# Review of a nanobody design against UPF0235 protein KKG35_11820

The target was the bacterial UPF0235 protein KKG35_11820, or possibly one domain of it.

Target sequence: MPYLSAGGDNAVLLEIYVQPKSSKNRVCGIHNRMLKIAITAPPVDGKANSQITAFLAKLFRVPKSAVTLVSGLQGRTKKVSVSGINLEQARAVLSTIL

Starting nanobody, numbered sequentially along the chain: QVQLVESGGGSVQPGGSLRLSCVVSGYTSDLAYAGWFRQVPGKGLEWVSGINVRRDIAYYADSVKGRFTISQDNAKNTVYLQMNSLKPEDTAMYYCAALYVPERTGEISNYWGKGTQVTVSS

In silico complex, binder last:
């Protein structure tokens, strides 16, 4: 999983590619070694970043505060930290949707 | 309505075994992930084990690897956690969790059981 790596103590890092203006929020697969995520919001709106945070928090069963955009605030390529989980837990969840 | 009902908890001595069951009722055709979490009072939830339901692939926390086995019986919509070589530090409330992801829509739904107590003591 090239888009998934350890993010320090009890955290993971995700490299994601955002597909905006979709009908629903969902994981779409792999794009250029990144996790492709569809969202309903426009790509450079603060609401887009909030939707990504909420979606990932729900997917990994962590509080929204555990999901932090590390880079790519205004772009489609984003690096996200998810704290409170480890690599094996993240692999378990992501295996069900890819 | 989707409901998760855990059973099989109880008290055992160190080195003993227990088998937890989680019966998933309601809409189960889109069940993608099932797992077990545990909580000691005053501490946060700890992920124990999970299973990719569709591919039947099991995952484990390092603390339980080799001692616990997660499995499923799709015909009964039941997920099991076989716990062997139990230690006092395994004492916790154990919760079953389910993630539903319909392949058609991808919309995520999460459900939790009410928990079953496991106590490991002399």
């Amino acid at each position: 999983m090239p888009y998934l790596s350890a993010g320090g103590d009890n955290a993971v890092l995700l490299e994601i590619y955002v597909q905006p203006k979709s009908s629903k929020n969902r994981v779409c697969g792999i794009h250029n070694r990144m996790l492709k995520i569809a969202i309903t919001a426009p790509p450079v709106d603060g609401k887009a970043n909030s939707q990504i945070t909420a979606f990932l928090a729900k997917l990994f069963r962590v509080p929204k505060s555990a999901v932090t955009l590390v880079s790519g605030l205004q772009g489609r390529t984003k690096k996200v930290s998810v704290s409170g989980i480890n690599l094996e837990q993240a692999r378990a969840v992501l295996s069900t949707i890819l | 309505q989707v409901q998760l009902v855990e059973s099989g908890g109880g008290s055992v001595q160190p080195g003993g075994s227990l088998r937890l069951s989680c019966v998933v009722s309601g809409y189960t055709s889109d069940l993608a992930y099932a797992g077990w979490f545990r909580q000691v009072p005053g501490k946060g939830l700890e992920w124990v084990s999970g299973i990719n339901v569709r591919r039947d692939i099991a995952y484990y926390a390092d603390s339980v690897k080799g001692r616990f086995t997660i499995s499923q019986d799709n015909a009964k919509n039941t997920v099991y956690l076989q716990m062997n070589s139990l230690k006092p530090e395994d004492t916790a409330m154990y919760y079953c969790a389910a993630l539903y992801v319909p392949e058609r829509t991808g919309e995520i739904s999460n459900y939790w059981g009410k928990g079953t107590q496991v106590t490991v003591s002399s």

All structures and binding effects described here, however plausible, were computed and not measured.

Round 1. The nanobody was changed from A to W at position 98 and from Y to D at position 111, both in CDR3. The backbone of A98 had hydrogen-bonded to target R61, a loop residue that Y111 only grazed. Predicted affinity decreased sharply, and the variant could not be placed reliably on the target. Tryptophan may have been too bulky for a site whose backbone lay so close to R61, but the two changes were not separated. The starting design remained the parent sequence.

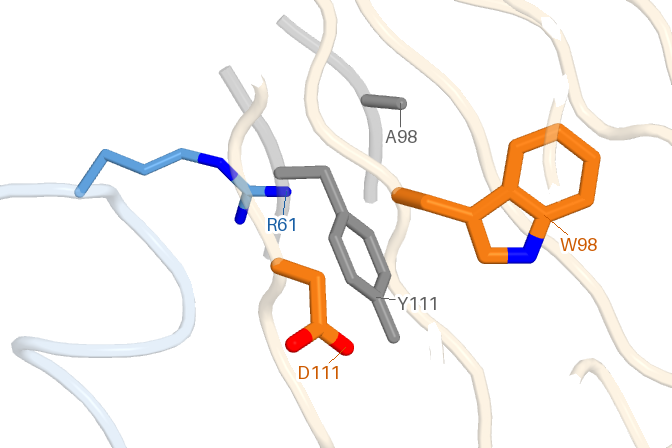
A to W at position 98 and Y to D at position 111 are shown near target R61, with old side chains in gray, new ones in orange and target residues in blue. Only one of the repeated predictions is pictured each time, with dashes for its possible hydrogen bonds; the text follows the consensus of the predictions, so the two can differ.

Round 2. The changes were Y to F at position 59 in CDR2 and L to Q at position 99 in CDR3. Y59 had packed against E88, R91 and A92 on a target helix and hydrogen-bonded to its S95. L99 had brushed target L59, R61, V93 and T96. The pair was predicted to be strongly deleterious, gave no dependable binding mode and was dropped. Phenylalanine lacks the hydroxyl that tyrosine can offer to S95, and glutamine brought a polar amide near a largely nonpolar patch. Either could have been responsible.

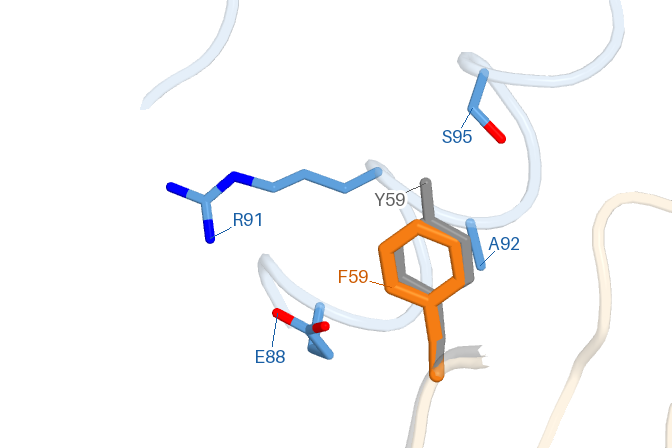
Y to F at position 59 is shown with target E88, R91, A92 and S95, with the variant overlaid on the parent's pose.

Round 3. The only change was Y to P at position 33 in CDR1, where the tyrosine had rested on A92, V93 and T96 of the same target helix. The variant was far inferior by the score and was discarded. Its position on the target was uncertain. Proline probably reached too little of this patch, and its ring, which restricts the backbone and removes an amide hydrogen, may also have distorted CDR1.

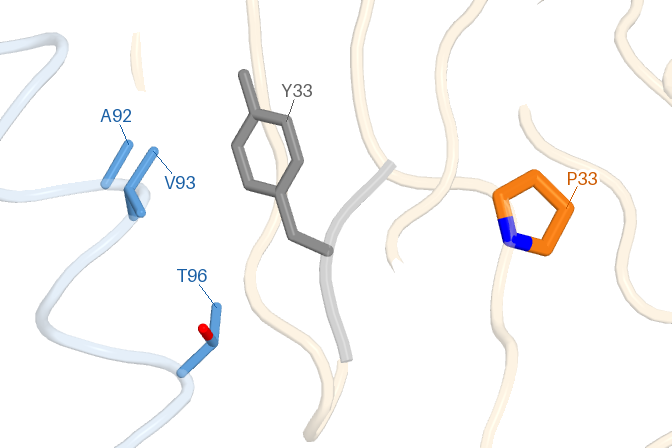
Y to P at position 33 is shown with target A92, V93 and T96, with the variant overlaid on the parent's pose.

Round 4. CDR3 received P to D at position 102 and N to D at position 110. P102 had made no lasting contact with the target. N110 had hydrogen-bonded to the backbone of target K58 and to target R61, against which it also packed. The variant was predicted to bind more weakly, and the parent sequence was kept. D102 stayed clear of the target, while D110 packed against K58 and formed a salt bridge with R61. However, the bond to the K58 backbone was gone, and nanobody I108 lost its packing against target K58 and L59. Aspartate cannot donate a hydrogen bond as asparagine does, so the new charge pair may have cost a close local fit, although the change at 102 could have contributed.

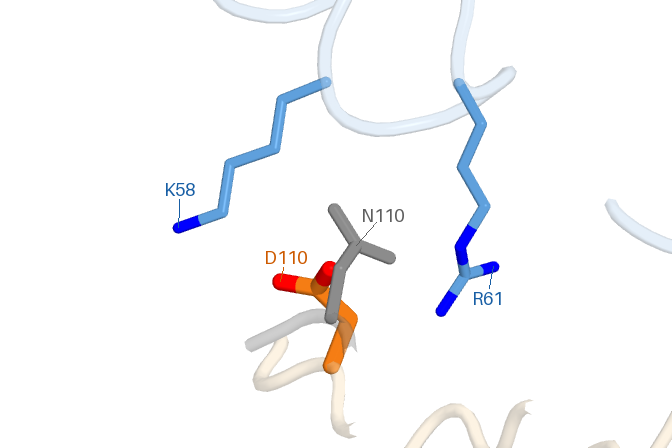
N to D at position 110 is shown with target K58 and R61.

Round 5. This round combined N to G at position 52 in CDR2 with Y to R at position 111. N52 had hydrogen-bonded to both the backbone and the side chain of target S95 and packed against T96, whereas Y111 had only skimmed target R61. The combination was expected to hurt greatly and was not retained. No trustworthy complex emerged. Glycine left no side chain to meet the helix, and arginine put a positive charge near R61, so there were two plausible causes.

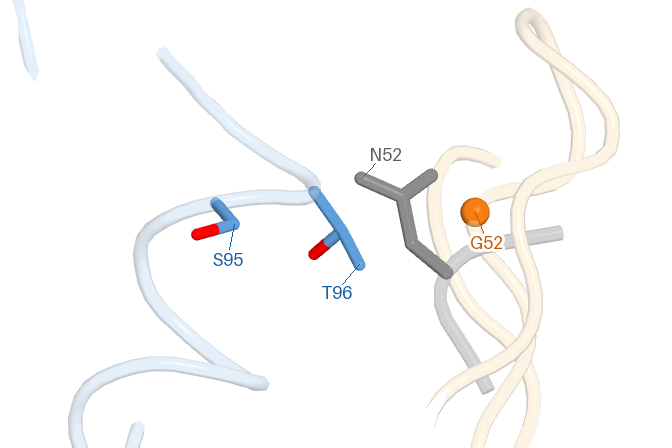
N to G at position 52 is shown with target S95 and T96.

Round 6. Four changes were made together: Y to F at position 33, L to V at position 99, S to R at position 109 and Y to F at position 111. Y33 had covered target A92, V93 and T96. L99 had lightly touched target L59, R61, V93 and T96, Y111 had grazed R61, and S109 had no persistent contact. Predicted affinity fell steeply, and the set was abandoned. With no credible pose to inspect, the cause could not be assigned. The least conservative change was the arginine, which added bulk and positive charge to a stretch of CDR3 facing target K58 and R61.

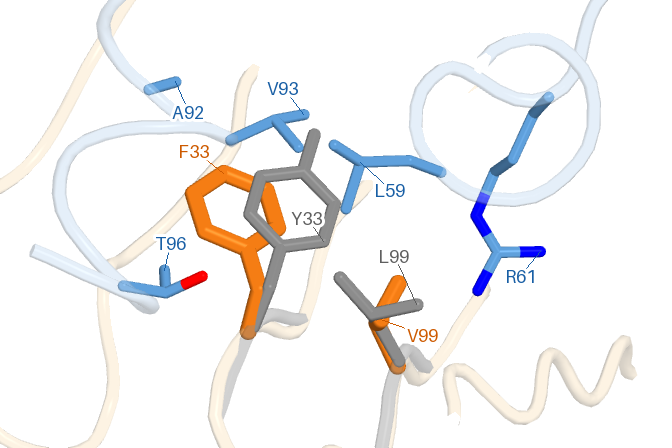
Y to F at position 33 and L to V at position 99 are shown with target L59, R61, A92, V93 and T96, with the variant overlaid on the parent's pose.

Round 7. The changes were G to K at position 106 in CDR3 and Y to F at position 111. G106 had been in marginal contact with target N25 and R26, as had Y111 with target R61. The pair was predicted to be neutral, so the parent sequence stood. K106 packed against R26, and the backbone of F111 hydrogen-bonded to R61, but nanobody N110 lost its own bond to R61. These gains and losses may have cancelled. The result also suggested that phenylalanine at 111 had not been the main problem in round 6.

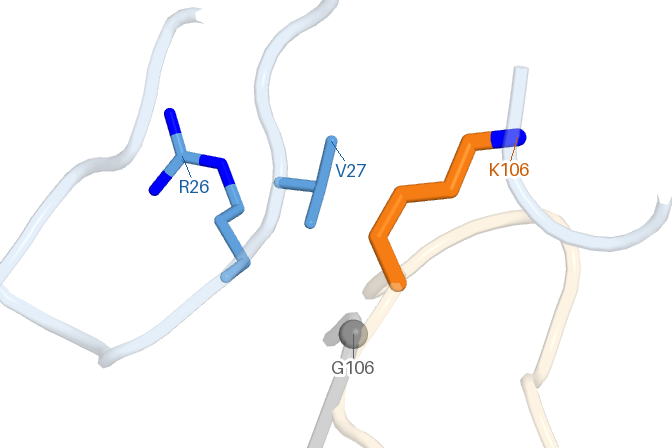
G to K at position 106 is shown with target R26 and V27.

Round 8. A single change, A to Y at position 98, replaced the alanine whose backbone had bonded to target R61. It was predicted to be highly deleterious and was rejected. As with the tryptophan variant in round 1, no well-defined complex was obtained. Since this change stood alone, it gave firmer grounds to infer that the site had no room for an aromatic ring.

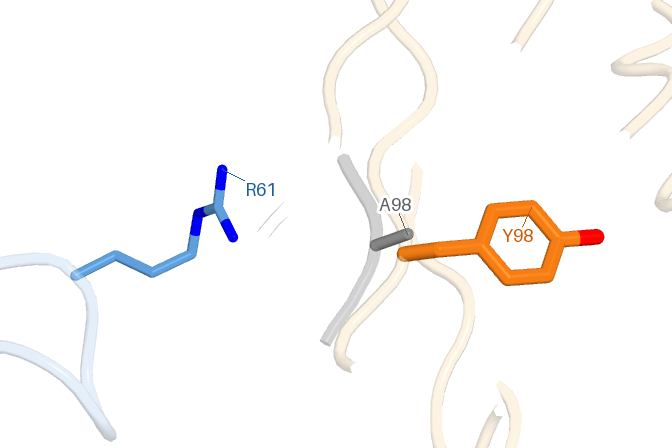
A to Y at position 98 is shown with target R61.

Round 9. CDR2 was changed from R to T at position 54, where the arginine had made only glancing contact with target T96. The variant was predicted to bind much more weakly, lacked a settled orientation and was set aside. So faint a contact did not explain so large a loss. R54 may have supported the shape of CDR2, or the β-branched threonine may have suited the loop poorly.

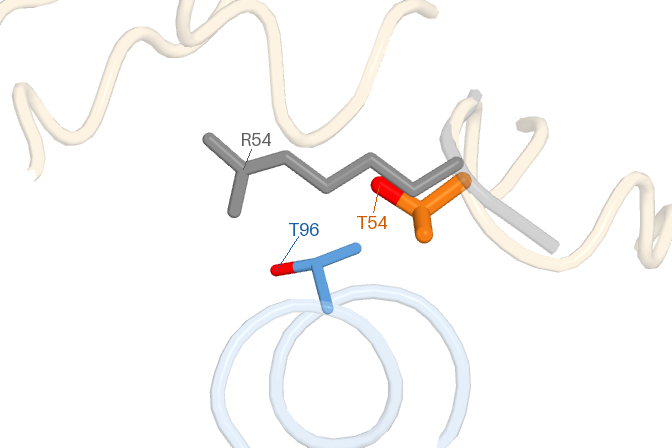
R to T at position 54 is shown with target T96, with the variant overlaid on the parent's pose.

Round 10. Y to K at position 59 was paired with V to T at position 101 in CDR3. Y59 had lain across target E88, R91 and A92 and bonded to S95, and V101 had packed against target I97. By the score the variant was greatly inferior, and it was not carried forward. It could not be positioned with any certainty. Lysine might have paired with E88, but it lacked the flat ring and would also have been near R91. Threonine kept the shape of valine while presenting a hydroxyl to nonpolar I97. Either mismatch could have mattered.

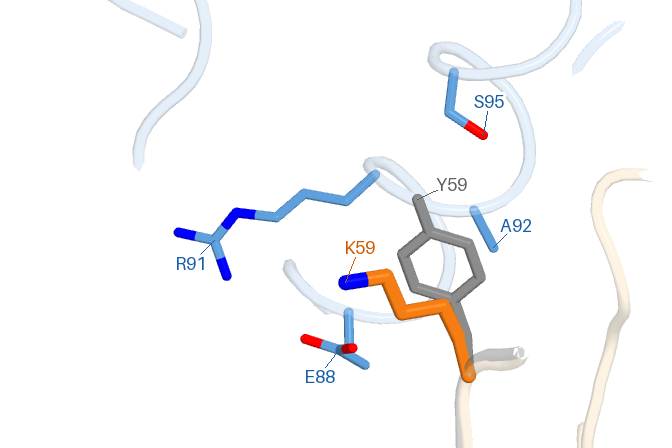
Y to K at position 59 is shown with target E88, R91, A92 and S95, with the variant overlaid on the parent's pose.

Round 11. The change was G to P at position 106, a site at the fringe of target N25 and R26. This was expected to hurt severely, and the parent sequence was unchanged. The modelled complex was unreliable. Because lysine had been accommodated here in round 7, size was an unlikely cause. More probably, proline forced a backbone geometry that this part of CDR3 could not accept.

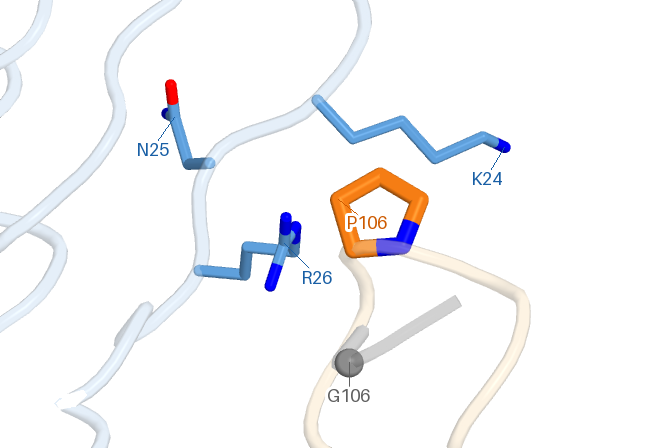
G to P at position 106 is shown with target K24, N25 and R26, with the variant overlaid on the parent's pose.

Round 12. The nanobody received N to I at position 52, R to F at position 54, N to Y at position 110 and Y to S at position 111. N52 had bonded to target S95 and N110 to target K58 and R61, while R54 and Y111 had only brushed target T96 and R61, respectively. Predicted affinity decreased by a wide margin, no convincing pose was found, and all four changes were dropped. Replacing two small polar residues with bulkier, more hydrophobic ones may have disturbed both sides of the interface, but no single change could be blamed.

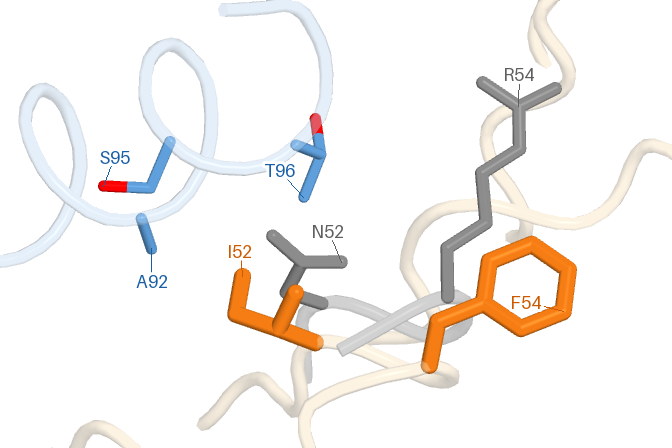
N to I at position 52 and R to F at position 54 are shown with target A92, S95 and T96.

Round 13. Y to G at position 59 removed the side chain that had contacted target E88, R91, A92 and S95. The change was predicted to be strongly deleterious and was not kept. Here too the binding mode was unresolved. This was the first test of position 59 alone, and it suggested that the tyrosine helped seat the nanobody on the helix, though glycine may also have loosened the nanobody backbone. Rounds 2 and 10 were consistent with that reading.

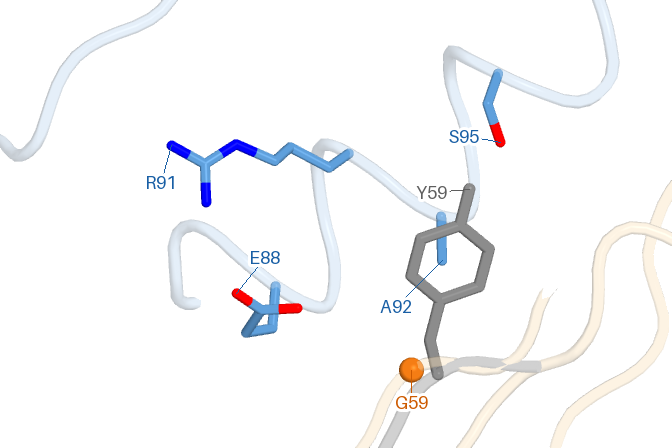
Y to G at position 59 is shown with target E88, R91, A92 and S95.

Round 14. The change was Y to L at position 33, the residue lying over target A92, V93 and T96. The variant was predicted to bind more tightly and became the parent sequence. L33 kept all three contacts, and neighboring nanobody A32 gained packing against T96. Leucine probably covered this small, mostly nonpolar patch while letting CDR1 settle closer than an aromatic ring had allowed. Unlike proline in round 3, it did so without constraining the backbone.

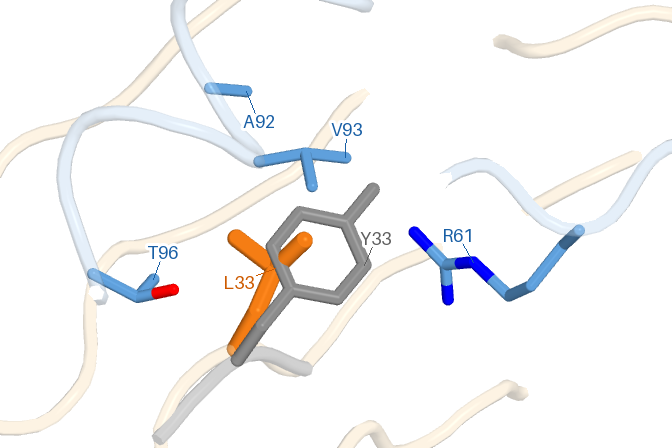
Y to L at position 33 is shown with target R61, A92, V93 and T96.

Round 15. The parent sequence, now carrying L33, received G to A at position 106 and E to K at position 107 in CDR3. G106 had skimmed target N25 and R26, and E107 had packed against target K24 and formed a salt bridge with it. The pair was expected to hurt substantially and was discarded. No reliable complex was predicted. The charge reversal was the likelier cause, since it replaced an attraction to K24 with a probable repulsion, but it was not tested alone.

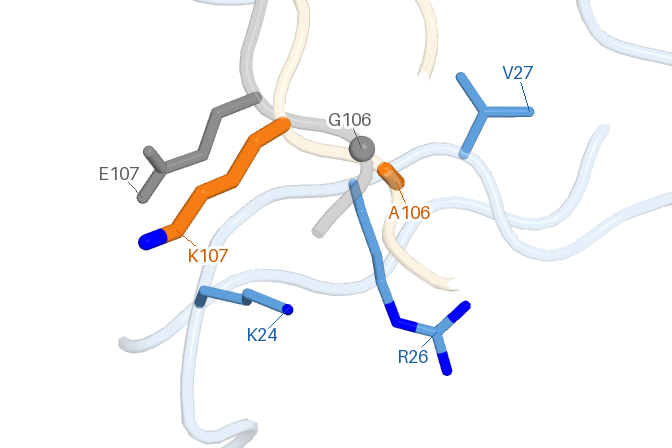
G to A at position 106 and E to K at position 107 are shown with target K24, R26 and V27.

Round 16. The changes were N to D at position 52, P to D at position 102, R to E at position 104 and G to A at position 106. N52 had made two hydrogen bonds to target S95, G106 had grazed target N25 and R26, and neither P102 nor R104 had held a contact. Predicted affinity increased, and all four changes entered the parent sequence. D52 packed against target T96 and gave up the bonds to S95, whose backbone now bonded to nanobody R55. The backbone of E104 hydrogen-bonded to target K24, A106 packed against R26, and D102 remained out of contact. Three packing contacts were lost: nanobody A32 with target T96, L33 with A92, and Y59 with E88. A more acidic CDR3 may have suited the basic surface around K24 and R26, but no change could be credited individually. The acceptance of A106 strengthened the suspicion against K107 in round 15.

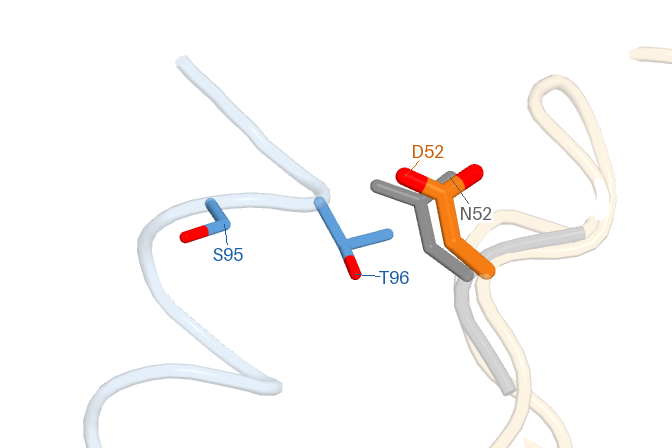
N to D at position 52 is shown with target S95 and T96.

Round 17. A to I at position 34 in CDR1 was combined with Y to L at position 100 in CDR3. Neither old residue had been in sustained contact with the target. The pair was predicted to be beneficial and was carried forward. The new side chains also stayed off the target, but nanobody L33 regained target A92, L99 packed against V93, and R55 added a hydrogen bond to the backbone of T96. The effect was presumably indirect, with one or both changes adjusting how the loops sat against the helix.

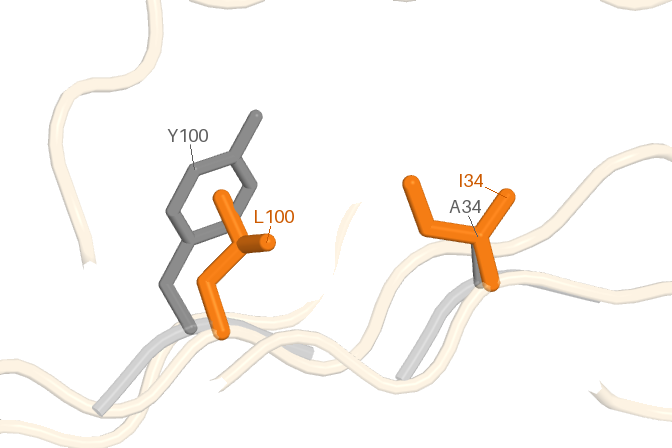
A to I at position 34 and Y to L at position 100 are shown, with no target residue close enough to be drawn.

The best design came from round 17 and carried the seven changes of rounds 14, 16 and 17. It was far superior to the starting design by the score, and its interface was modelled with confidence.

Final sequence: QVQLVESGGGSVQPGGSLRLSCVVSGYTSDLALIGWFRQVPGKGLEWVSGIDVRRDIAYYADSVKGRFTISQDNAKNTVYLQMNSLKPEDTAMYYCAALLVDEETAEISNYWGKGTQVTVSS

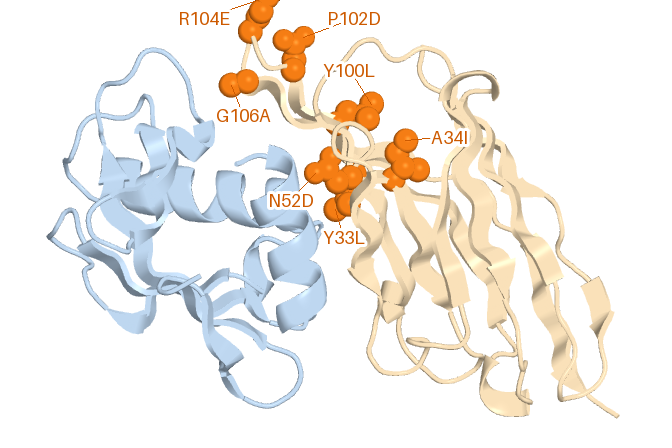
The whole final complex is shown with the target in pale blue, the nanobody in pale orange and the side chains that differ from the start as orange spheres.

The predictions favored a binder that covered the target helix from E88 to I97 with well-fitted, mostly nonpolar side chains. Leucine was preferred at nanobody position 33, against target A92, V93 and T96. It was supported by nanobody L31 on target I97, L99 on V93 and framework W47 on E88 and Q89. Every variant that replaced nanobody Y59 fared much worse, although its only final contact was with target A92. Nanobody position 52 worked with a small polar residue, N or D, and R55 supplied hydrogen bonds to the backbone of target S95, T96 and L98.

On the neighboring target surface, the predictions favored keeping hydrophobic nanobody I108 against F55, K58 and L59, and a neutral amide at position 110 to bond with the K58 backbone. Target R61 was flanked by N110 and framework F37. Near target K24 and R26, an acidic CDR3 with alanine at 106 was favored, on evidence from combined changes. The clearest things to avoid were aromatic bulk at nanobody position 98, proline at 33 or 106, glycine at 59 and threonine at 54, with lysine at 107 a probable addition. An added salt bridge did not guarantee tighter predicted binding, and residues with little or no target contact could still shift the prediction in either direction.